# Reading a nanobody interface, mutation by mutation

A glutamate sits just after a glycine in a loop of the target, a dienelactone hydrolase family protein from Bacillales, near a helical stretch of charged and hydrophobic residues. The binder is a 112-residue nanobody. All structures and binding outcomes here are computed, and none has been tested by experiment.

Target sequence, possibly a single domain: MLQILKNSSHLIIVIHEIYGINQHMENFCNLLSKQDFDVICPNLLEGEQPFNYSEEEIAYLHFMKNVGFSEAVRKIKNLLLDVKNEYEKNIFDWI

Starting nanobody: EVQLVESGGGLVQAGGSLRLSCVASGITISDSYLAWYRQPPGNERDWVATIYKDIIRYADSVKGRFTVSRDNAKNTLYLQMNSLEPEDTATYYCWDGDNKIWGQGTLVTVSS

Computed backbone of the complex, before any changes:
């Protein structure tokens, strides 16, 4: 899980692409944090290693065969429950 | 009926090696999306490795120490585990991603 916590009263939860938390996602989260947000990007993949953009087919199969939409949604819901008491809750970007 | 049966688990000292087997029936190993997972005691199941066609991927914690292979004639998936550490202690499962089927697991205990 990628976290950038600056003791902000506002949180953005970033949802990564099928490729996982790669350098692009890290750069994007860092840009958001510079706008005075706390930023959390949960890892929705099985395992921590992201895929390269050239690996679209196997990234898709990894998500569909090992992760699944139900598990991804469950992870996001649990994160929302964990943080809801800490923030005046705000909108999330979809990626 | 699809079945996956793991074997080869046991007690081994740190630095040792084990080879796990997953014998499949009801599927063809060469055509399948297959993975190894492990469940450490009291923890969630963790992804270890995936094999699909000629593509093999490993979790960072096992890369360089673990090797996946298959024997199509025996319809068997293997996990060769070298340089074992106490943190590798877990029940290891074979996963068929196509049919969403788990094996029963085989216990690996690594002593220090």
């Amino acid at each position: 899980m990628l976290q950038i916590l600056k003791n902000s009263s506002h949180l953005i939860i970033v949802i990564h692409e099928i490729y996982g938390i790669n350098q692009h996602m890290e750069n994007f989260c860092n840009l958001l944090s510079k706008q005075d947000f706390d930023v959390i990007c949960p890892n929705l993949l099985e395992g921590e290693q992201p895929f390269n953009y050239s690996e679209e087919e196997i990234a898709y199969l990894h998500f569909m065969k090992n992760v699944g939409f139900s598990e991804a949604v469950r992870k996001i819901k649990n994160l929302l429950l964990d943080v809801k008491n800490e923030y005046e809750k705000n909108i999330f970007d979809w990626i | 009926e699809v079945q996956l049966v793991e074997s080869g688990g046991g007690l081994v000292q740190a630095g040792g090696s084990l080879r796990l087997s997953c014998v499949a029936s009801g599927i063809t190993i060469s055509d399948s999306y297959l993975a190894w997972y492990r469940q450490p005691p009291g923890n969630e199941r963790d992804w270890v490795a995936t094999i699909y066609k000629d593509i093999i991927r490993y979790a960072d914690s096992v890369k360089g120490r673990f090797t996946v292979s298959r024997d199509n004639a025996k319809n068997t998936l293997y996990l060769q585990m070298n340089s074992l550490e106490p943190e590798d202690t877990a029940t290891y499962y074979c996963w068929d991603g196509d049919n969403k089927i788990w094996g029963q697991g085989t216990l690996v205990t690594v002593s220090s």

Numbering runs sequentially along each chain, not by an antibody scheme. Each candidate is built from and compared with the reference, the best design so far. Initially that is the starting nanobody, which the model cannot place reliably on the target.

## 1. R57Y and G97V

Combining R57Y in CDR2 with G97V in CDR3 makes binding less likely, by the model. Neither design has a dependable pose, so contacts cannot explain the drop. Both mutations are discarded.

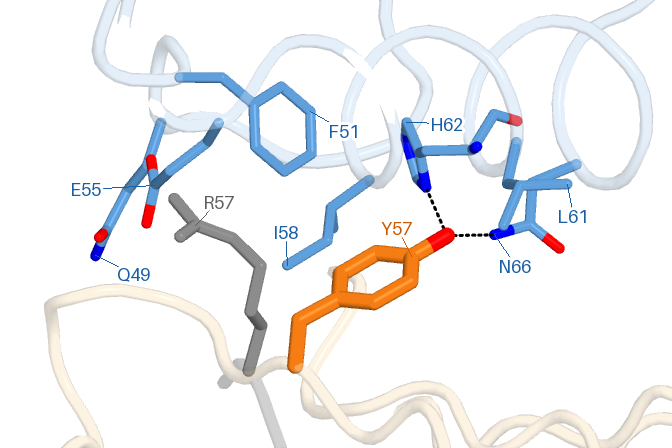
R57Y near target F51, E55 and I58, with the old side chain gray, the new one orange and target residues blue. Each close-up shows one of several predicted models, with close polar atoms joined by dashes; the description keeps to bonds found in a majority of the models.

## 2. Y58E

With Y58E in CDR2, the nanobody is more likely to bind, by the model. The new glutamate has no consistent contact with the target, leaving the gain unexplained. This candidate becomes the reference.

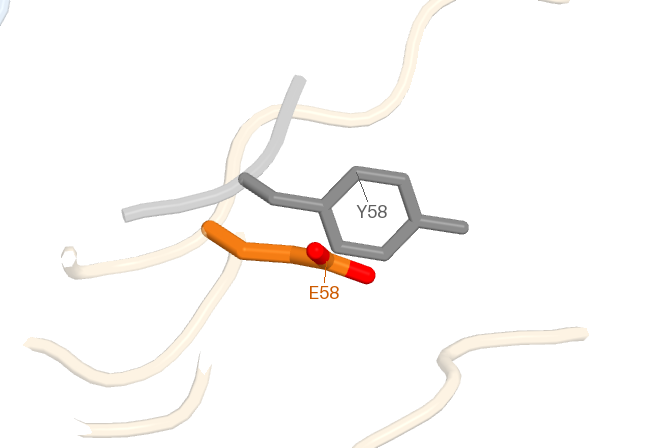
Y58E, with no target residue close enough to draw.

## 3. G97S

G97S in CDR3 makes predicted binding far more likely. The glycine only grazed target K65, whereas serine rests against it and hydrogen-bonds to target N66. A small polar side chain seems to suit this spot.

The pose shifts too. Binder Y33 leaves target N66, hydrogen-bonds to target E48 and meets target I58, while binder Y37 settles against target G47. Binder E44 loses its salt bridge to target R74, and binder W47 leaves target E46. G97S is carried forward.

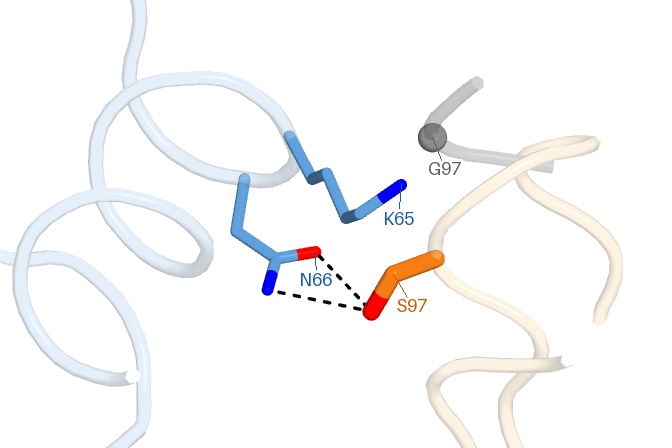
G97S beside target K65 and N66.

## 4. I55L

I55L in CDR2 leaves the modeled likelihood of binding essentially unchanged. Isoleucine lies against target I58, and leucine keeps that contact while also reaching target E57. Either hydrophobic shape appears acceptable, and the reference stays.

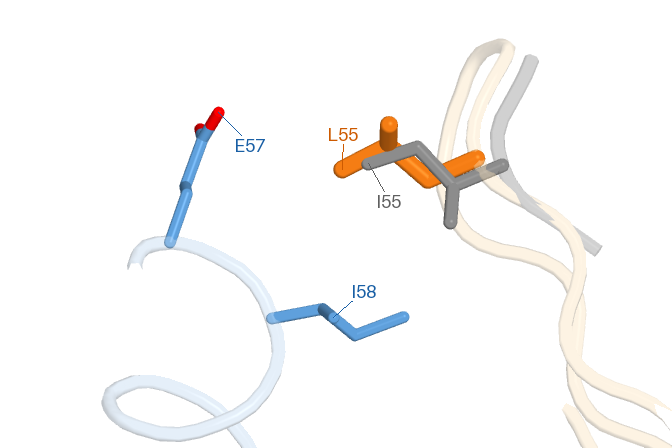
I55L beside target E57 and I58.

## 5. R57A and A59Q

The CDR2 pair R57A and A59Q is far less likely to bind, by the model, and has no reliable pose. In the reference, binder R57 forms salt bridges with target E48 and E55, hydrogen-bonds to the backbone of Q49 and P50, and lies against F51 and I58. Binder A59 only brushes target Q49. Losing the arginine is the likelier cause, though this pair cannot establish that.

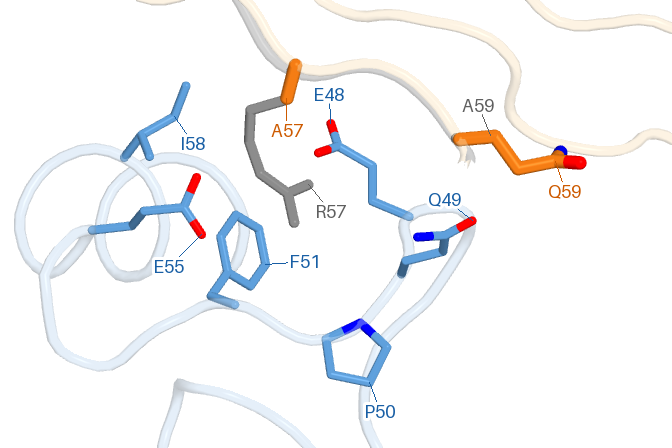
R57A and A59Q, laid onto the earlier pose, with target E48, Q49, P50, F51, E55 and I58.

## 6. S97Y

Predicted binding becomes less likely with S97Y. Tyrosine hydrogen-bonds to target E48 and touches N66, but gives up serine's hydrogen bond to N66 and its contact with K65. Three other binder–target links disappear: the Y33–E48 and W95–N66 hydrogen bonds, and the Y37–G47 contact. The large ring may unsettle its neighbors, and serine stays.

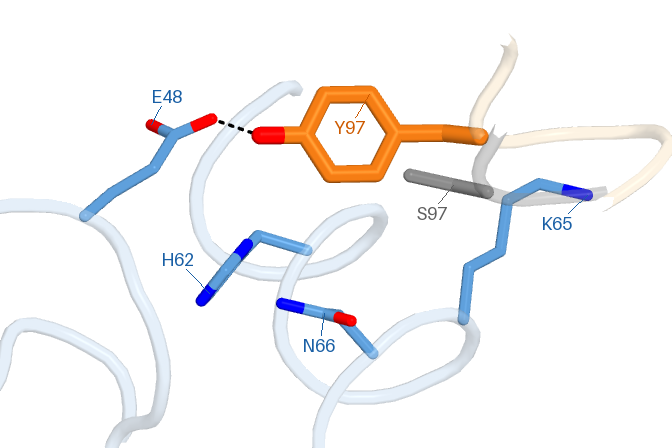
S97Y among target E48, H62, K65 and N66.

## 7. R57Y

R57Y on its own is far less likely to bind, by the model, and the pose becomes uncertain. Tyrosine offers a ring and a hydroxyl, but no positive charge to pair with target E48 and E55.

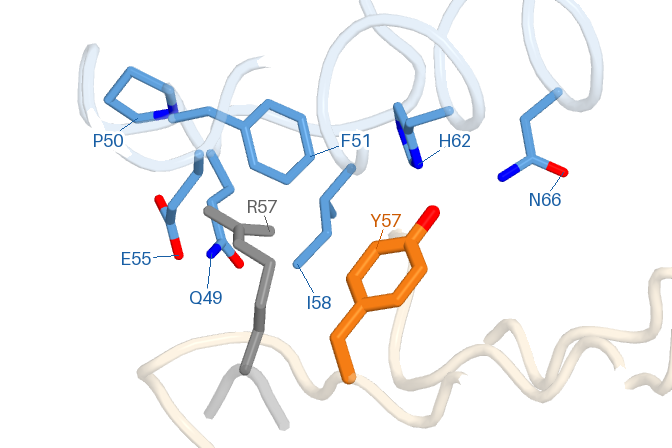
R57Y near target Q49, P50, F51, E55 and I58.

## 8. R57P

The model rates R57P far less likely to bind and finds no trustworthy pose. Proline has neither arginine's charge nor its hydrogen-bond donors, and it may also strain the CDR2 backbone.

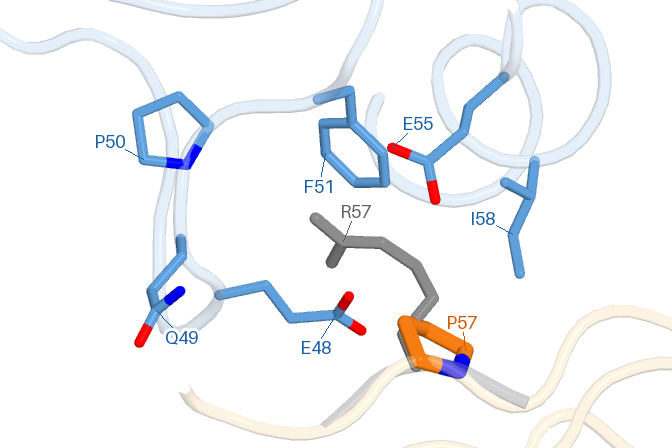
R57P, laid onto the earlier pose, with target E48, Q49, P50, F51 and E55.

## 9. R57H

R57H also makes predicted binding far less likely, with no settled pose. Histidine can donate hydrogen bonds, but it is shorter and mostly uncharged at neutral pH, so it probably cannot span the two target glutamates.

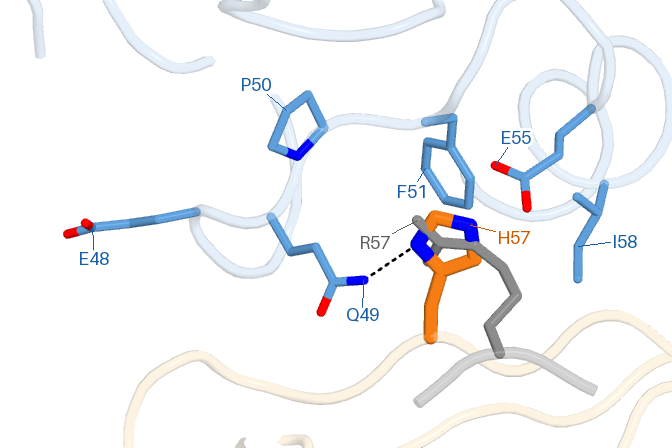
R57H near target E48, F51 and E55.

## 10. I55L and A59Q

Together, I55L and A59Q are about as likely to bind as the reference, by the model. Leucine again touches target E57 and I58, glutamine only skims target Q49 as alanine did, and binder W47 loses contact with target G47. The reference stays. The tolerance for A59Q here further implicates R57A in candidate 5.

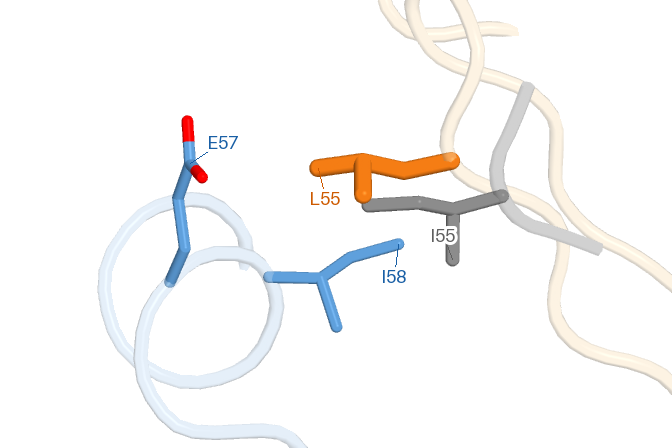
I55L next to target E57 and I58.

## 11. R57K

R57K leaves the nanobody far less likely to bind, by the model, and without a reliable pose. Lysine keeps the positive charge, so charge alone appears insufficient. Arginine's flat guanidinium group donates hydrogen bonds in several directions, which probably lets it engage the target's glutamates and loop backbone together.

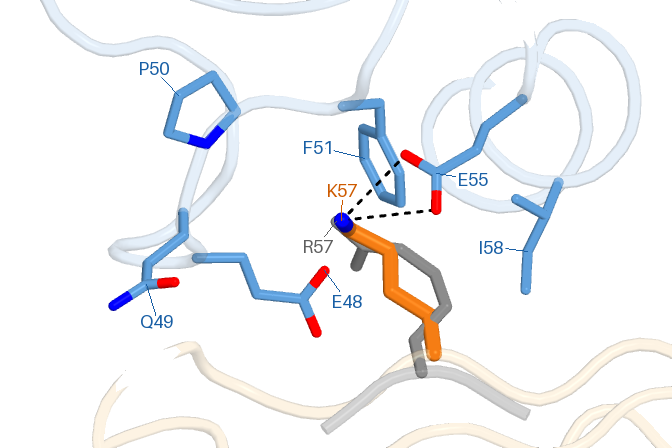
R57K near target E48, Q49, P50 and E55.

## 12. Y33P

With Y33P in CDR1, modeled binding is far less likely and the pose is no longer dependable. The tyrosine hydrogen-bonds to target E48 and lies against the helical residues I58, L61, H62 and K65. Proline lacks both the hydroxyl and the broad ring that appear to connect these parts of the site.

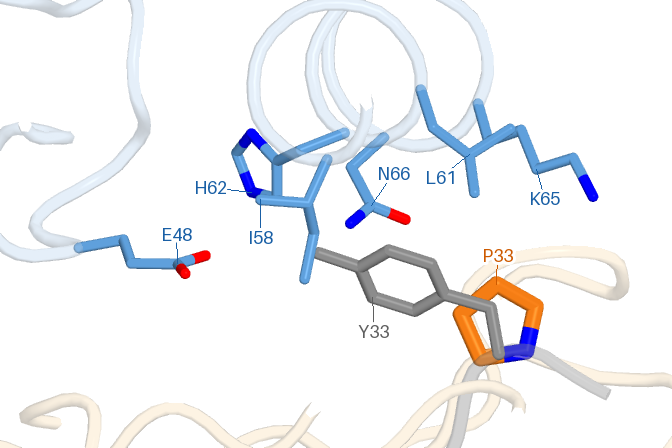
Y33P with target E48, I58, L61, H62 and K65.

## 13. Y33V and R57L

Pairing Y33V with R57L makes binding less likely, by the model. The nanobody adopts a different pose, with valine against target V73, R74 and K77, and leucine against target F69. Neither side chain can make its predecessor's polar bonds to target E48, which may explain the move. The reference is retained.

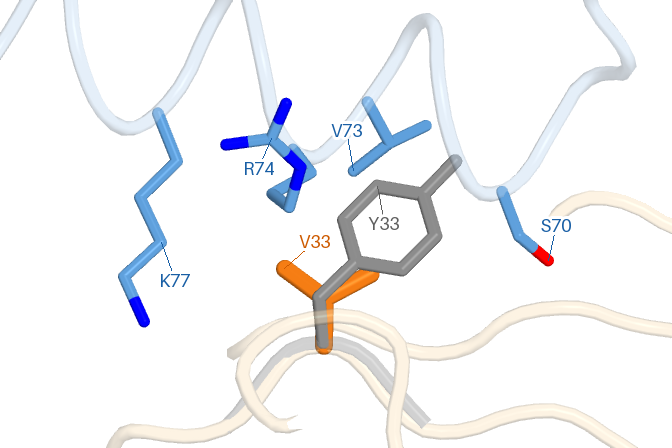
Y33V with target S70, V73, R74 and K77, the old binder laid onto the new pose.

## 14. Y52V and I55L

The CDR2 combination of Y52V and I55L is more likely to bind, by the model. Tyrosine touched only target L61, while the compact valine meets both I58 and L61. Leucine adds target E57 to its contact with I58.

Binder K53 gains a salt bridge to target E57, and binder R57 now also packs against target E55. The binder–target contacts Y33–I58, W47–G47 and S97–K65 are lost. Since I55L alone was neutral, valine probably drives the gain, though it may need the leucine beside it. Both enter the reference.

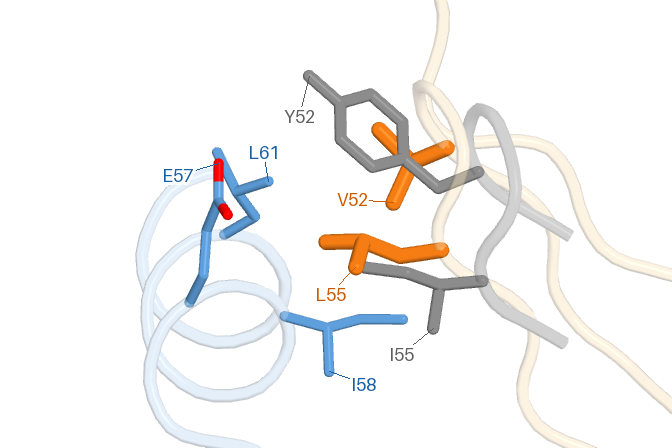
Y52V and I55L beside target E57, I58 and L61.

## 15. K100Y

K100Y in CDR3 makes predicted binding far less likely. Lysine hydrogen-bonds to the backbone of target K65, whereas tyrosine makes no lasting contact. Binder W95 also loses its hydrogen bond to target N66, and binder D98 no longer packs against K65. The lysine may help hold CDR3 at this end of the helix, and it stays.

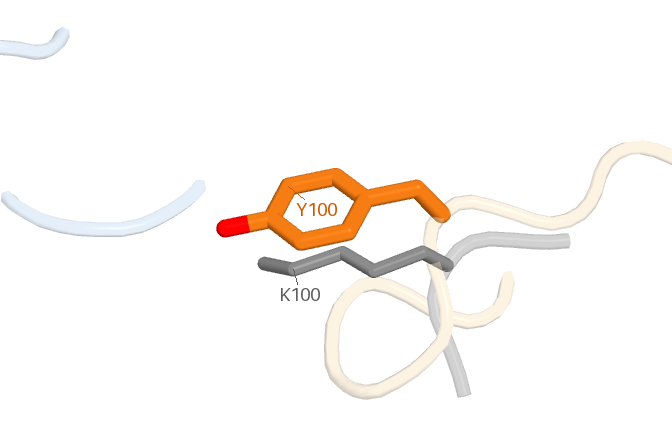
K100Y, the old binder laid onto the new pose, with no target residue near enough to draw.

## 16. I56T

The model sees no appreciable change in the likelihood of binding with I56T in CDR2. Neither side chain consistently touches the target, which fits the indifference to added polarity. The reference keeps isoleucine.

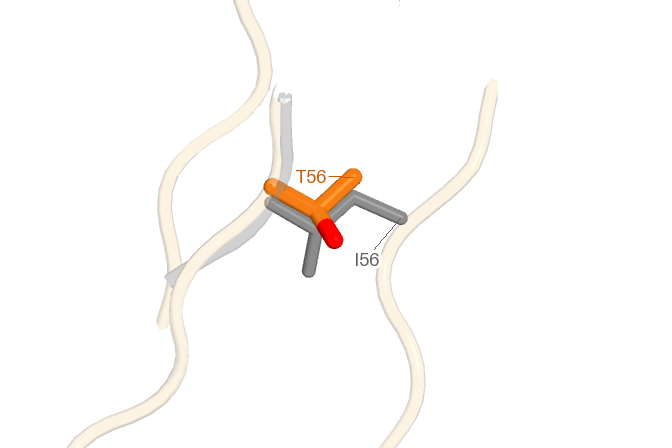
I56T, with no target residue within drawing range.

## 17. S97F

S97F is far less likely to bind, by the model, and cannot be placed reliably. Phenylalanine has no hydroxyl to replace serine's hydrogen bond to target N66. Taken with S97Y, this suggests that aromatic bulk fits poorly here.

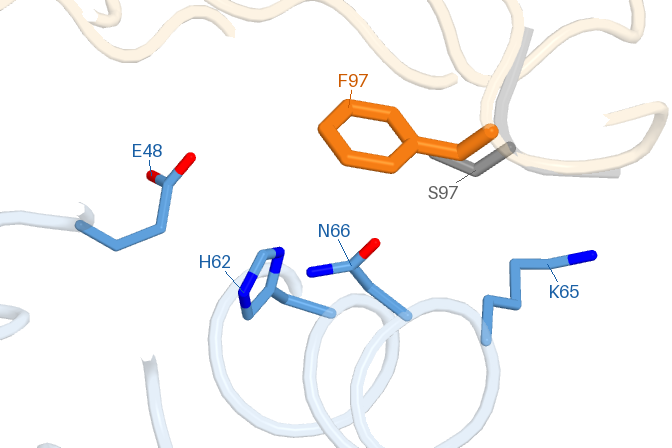
S97F among target E48, H62, K65 and N66.

## 18. T50R

With T50R in CDR2, predicted binding is far less likely and the pose is uncertain. Threonine hydrogen-bonds to target E48. Arginine could in principle form a salt bridge there, but its length probably crowds a glutamate already engaged by binder Y33 and R57. Threonine stays.

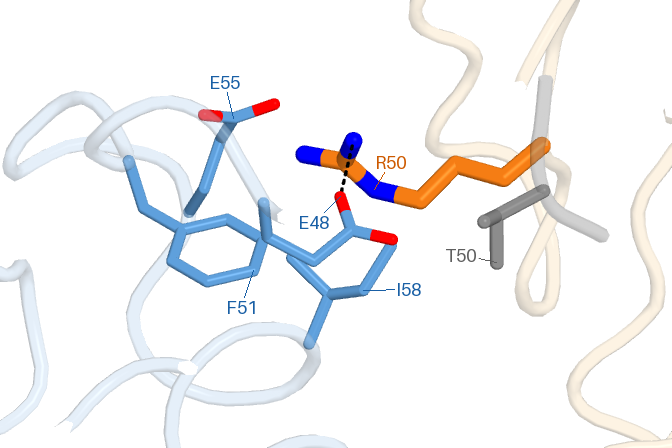
T50R near target E48, F51, E55 and I58.

## What this target wants

The best design carries Y52V, I55L, Y58E and G97S. By the model, it is far more likely to bind than the starting nanobody, with moderate confidence in the interface.

Final sequence: EVQLVESGGGLVQAGGSLRLSCVASGITISDSYLAWYRQPPGNERDWVATIVKDLIREADSVKGRFTVSRDNAKNTLYLQMNSLEPEDTATYYCWDSDNKIWGQGTLVTVSS

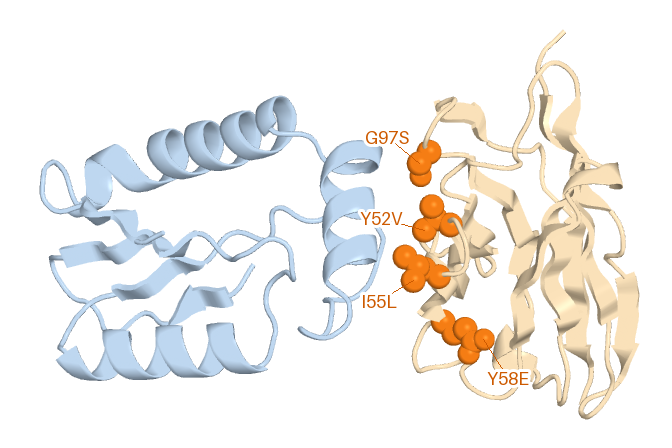
The final complex, with the target pale blue, the binder pale orange and the mutated side chains as orange spheres.

The predictions favor surrounding target E48 with three binder residues: an arginine at 57 that also reaches target E55 and the loop backbone, a short hydroxyl side chain at 50, and a tyrosine at 33 that also covers the helix. Binder Y37, W47 and D60 add framework contacts along target G47 to Q49.

On the helix, they favor aliphatic side chains at binder positions 52 and 55 against target I58 and L61, with binder K53 pairing with target E57. Target K65 and N66 are best met by a small polar serine at binder position 97, supported by W95, D98 and K100. Glutamate at binder position 58 is favored for reasons the contacts do not reveal, while positions 56 and 59 tolerate the changes tried.

The predictions argue against replacing binder R57, even with lysine, and against proline at 33, arginine at 50, or an aromatic ring at 97 or 100.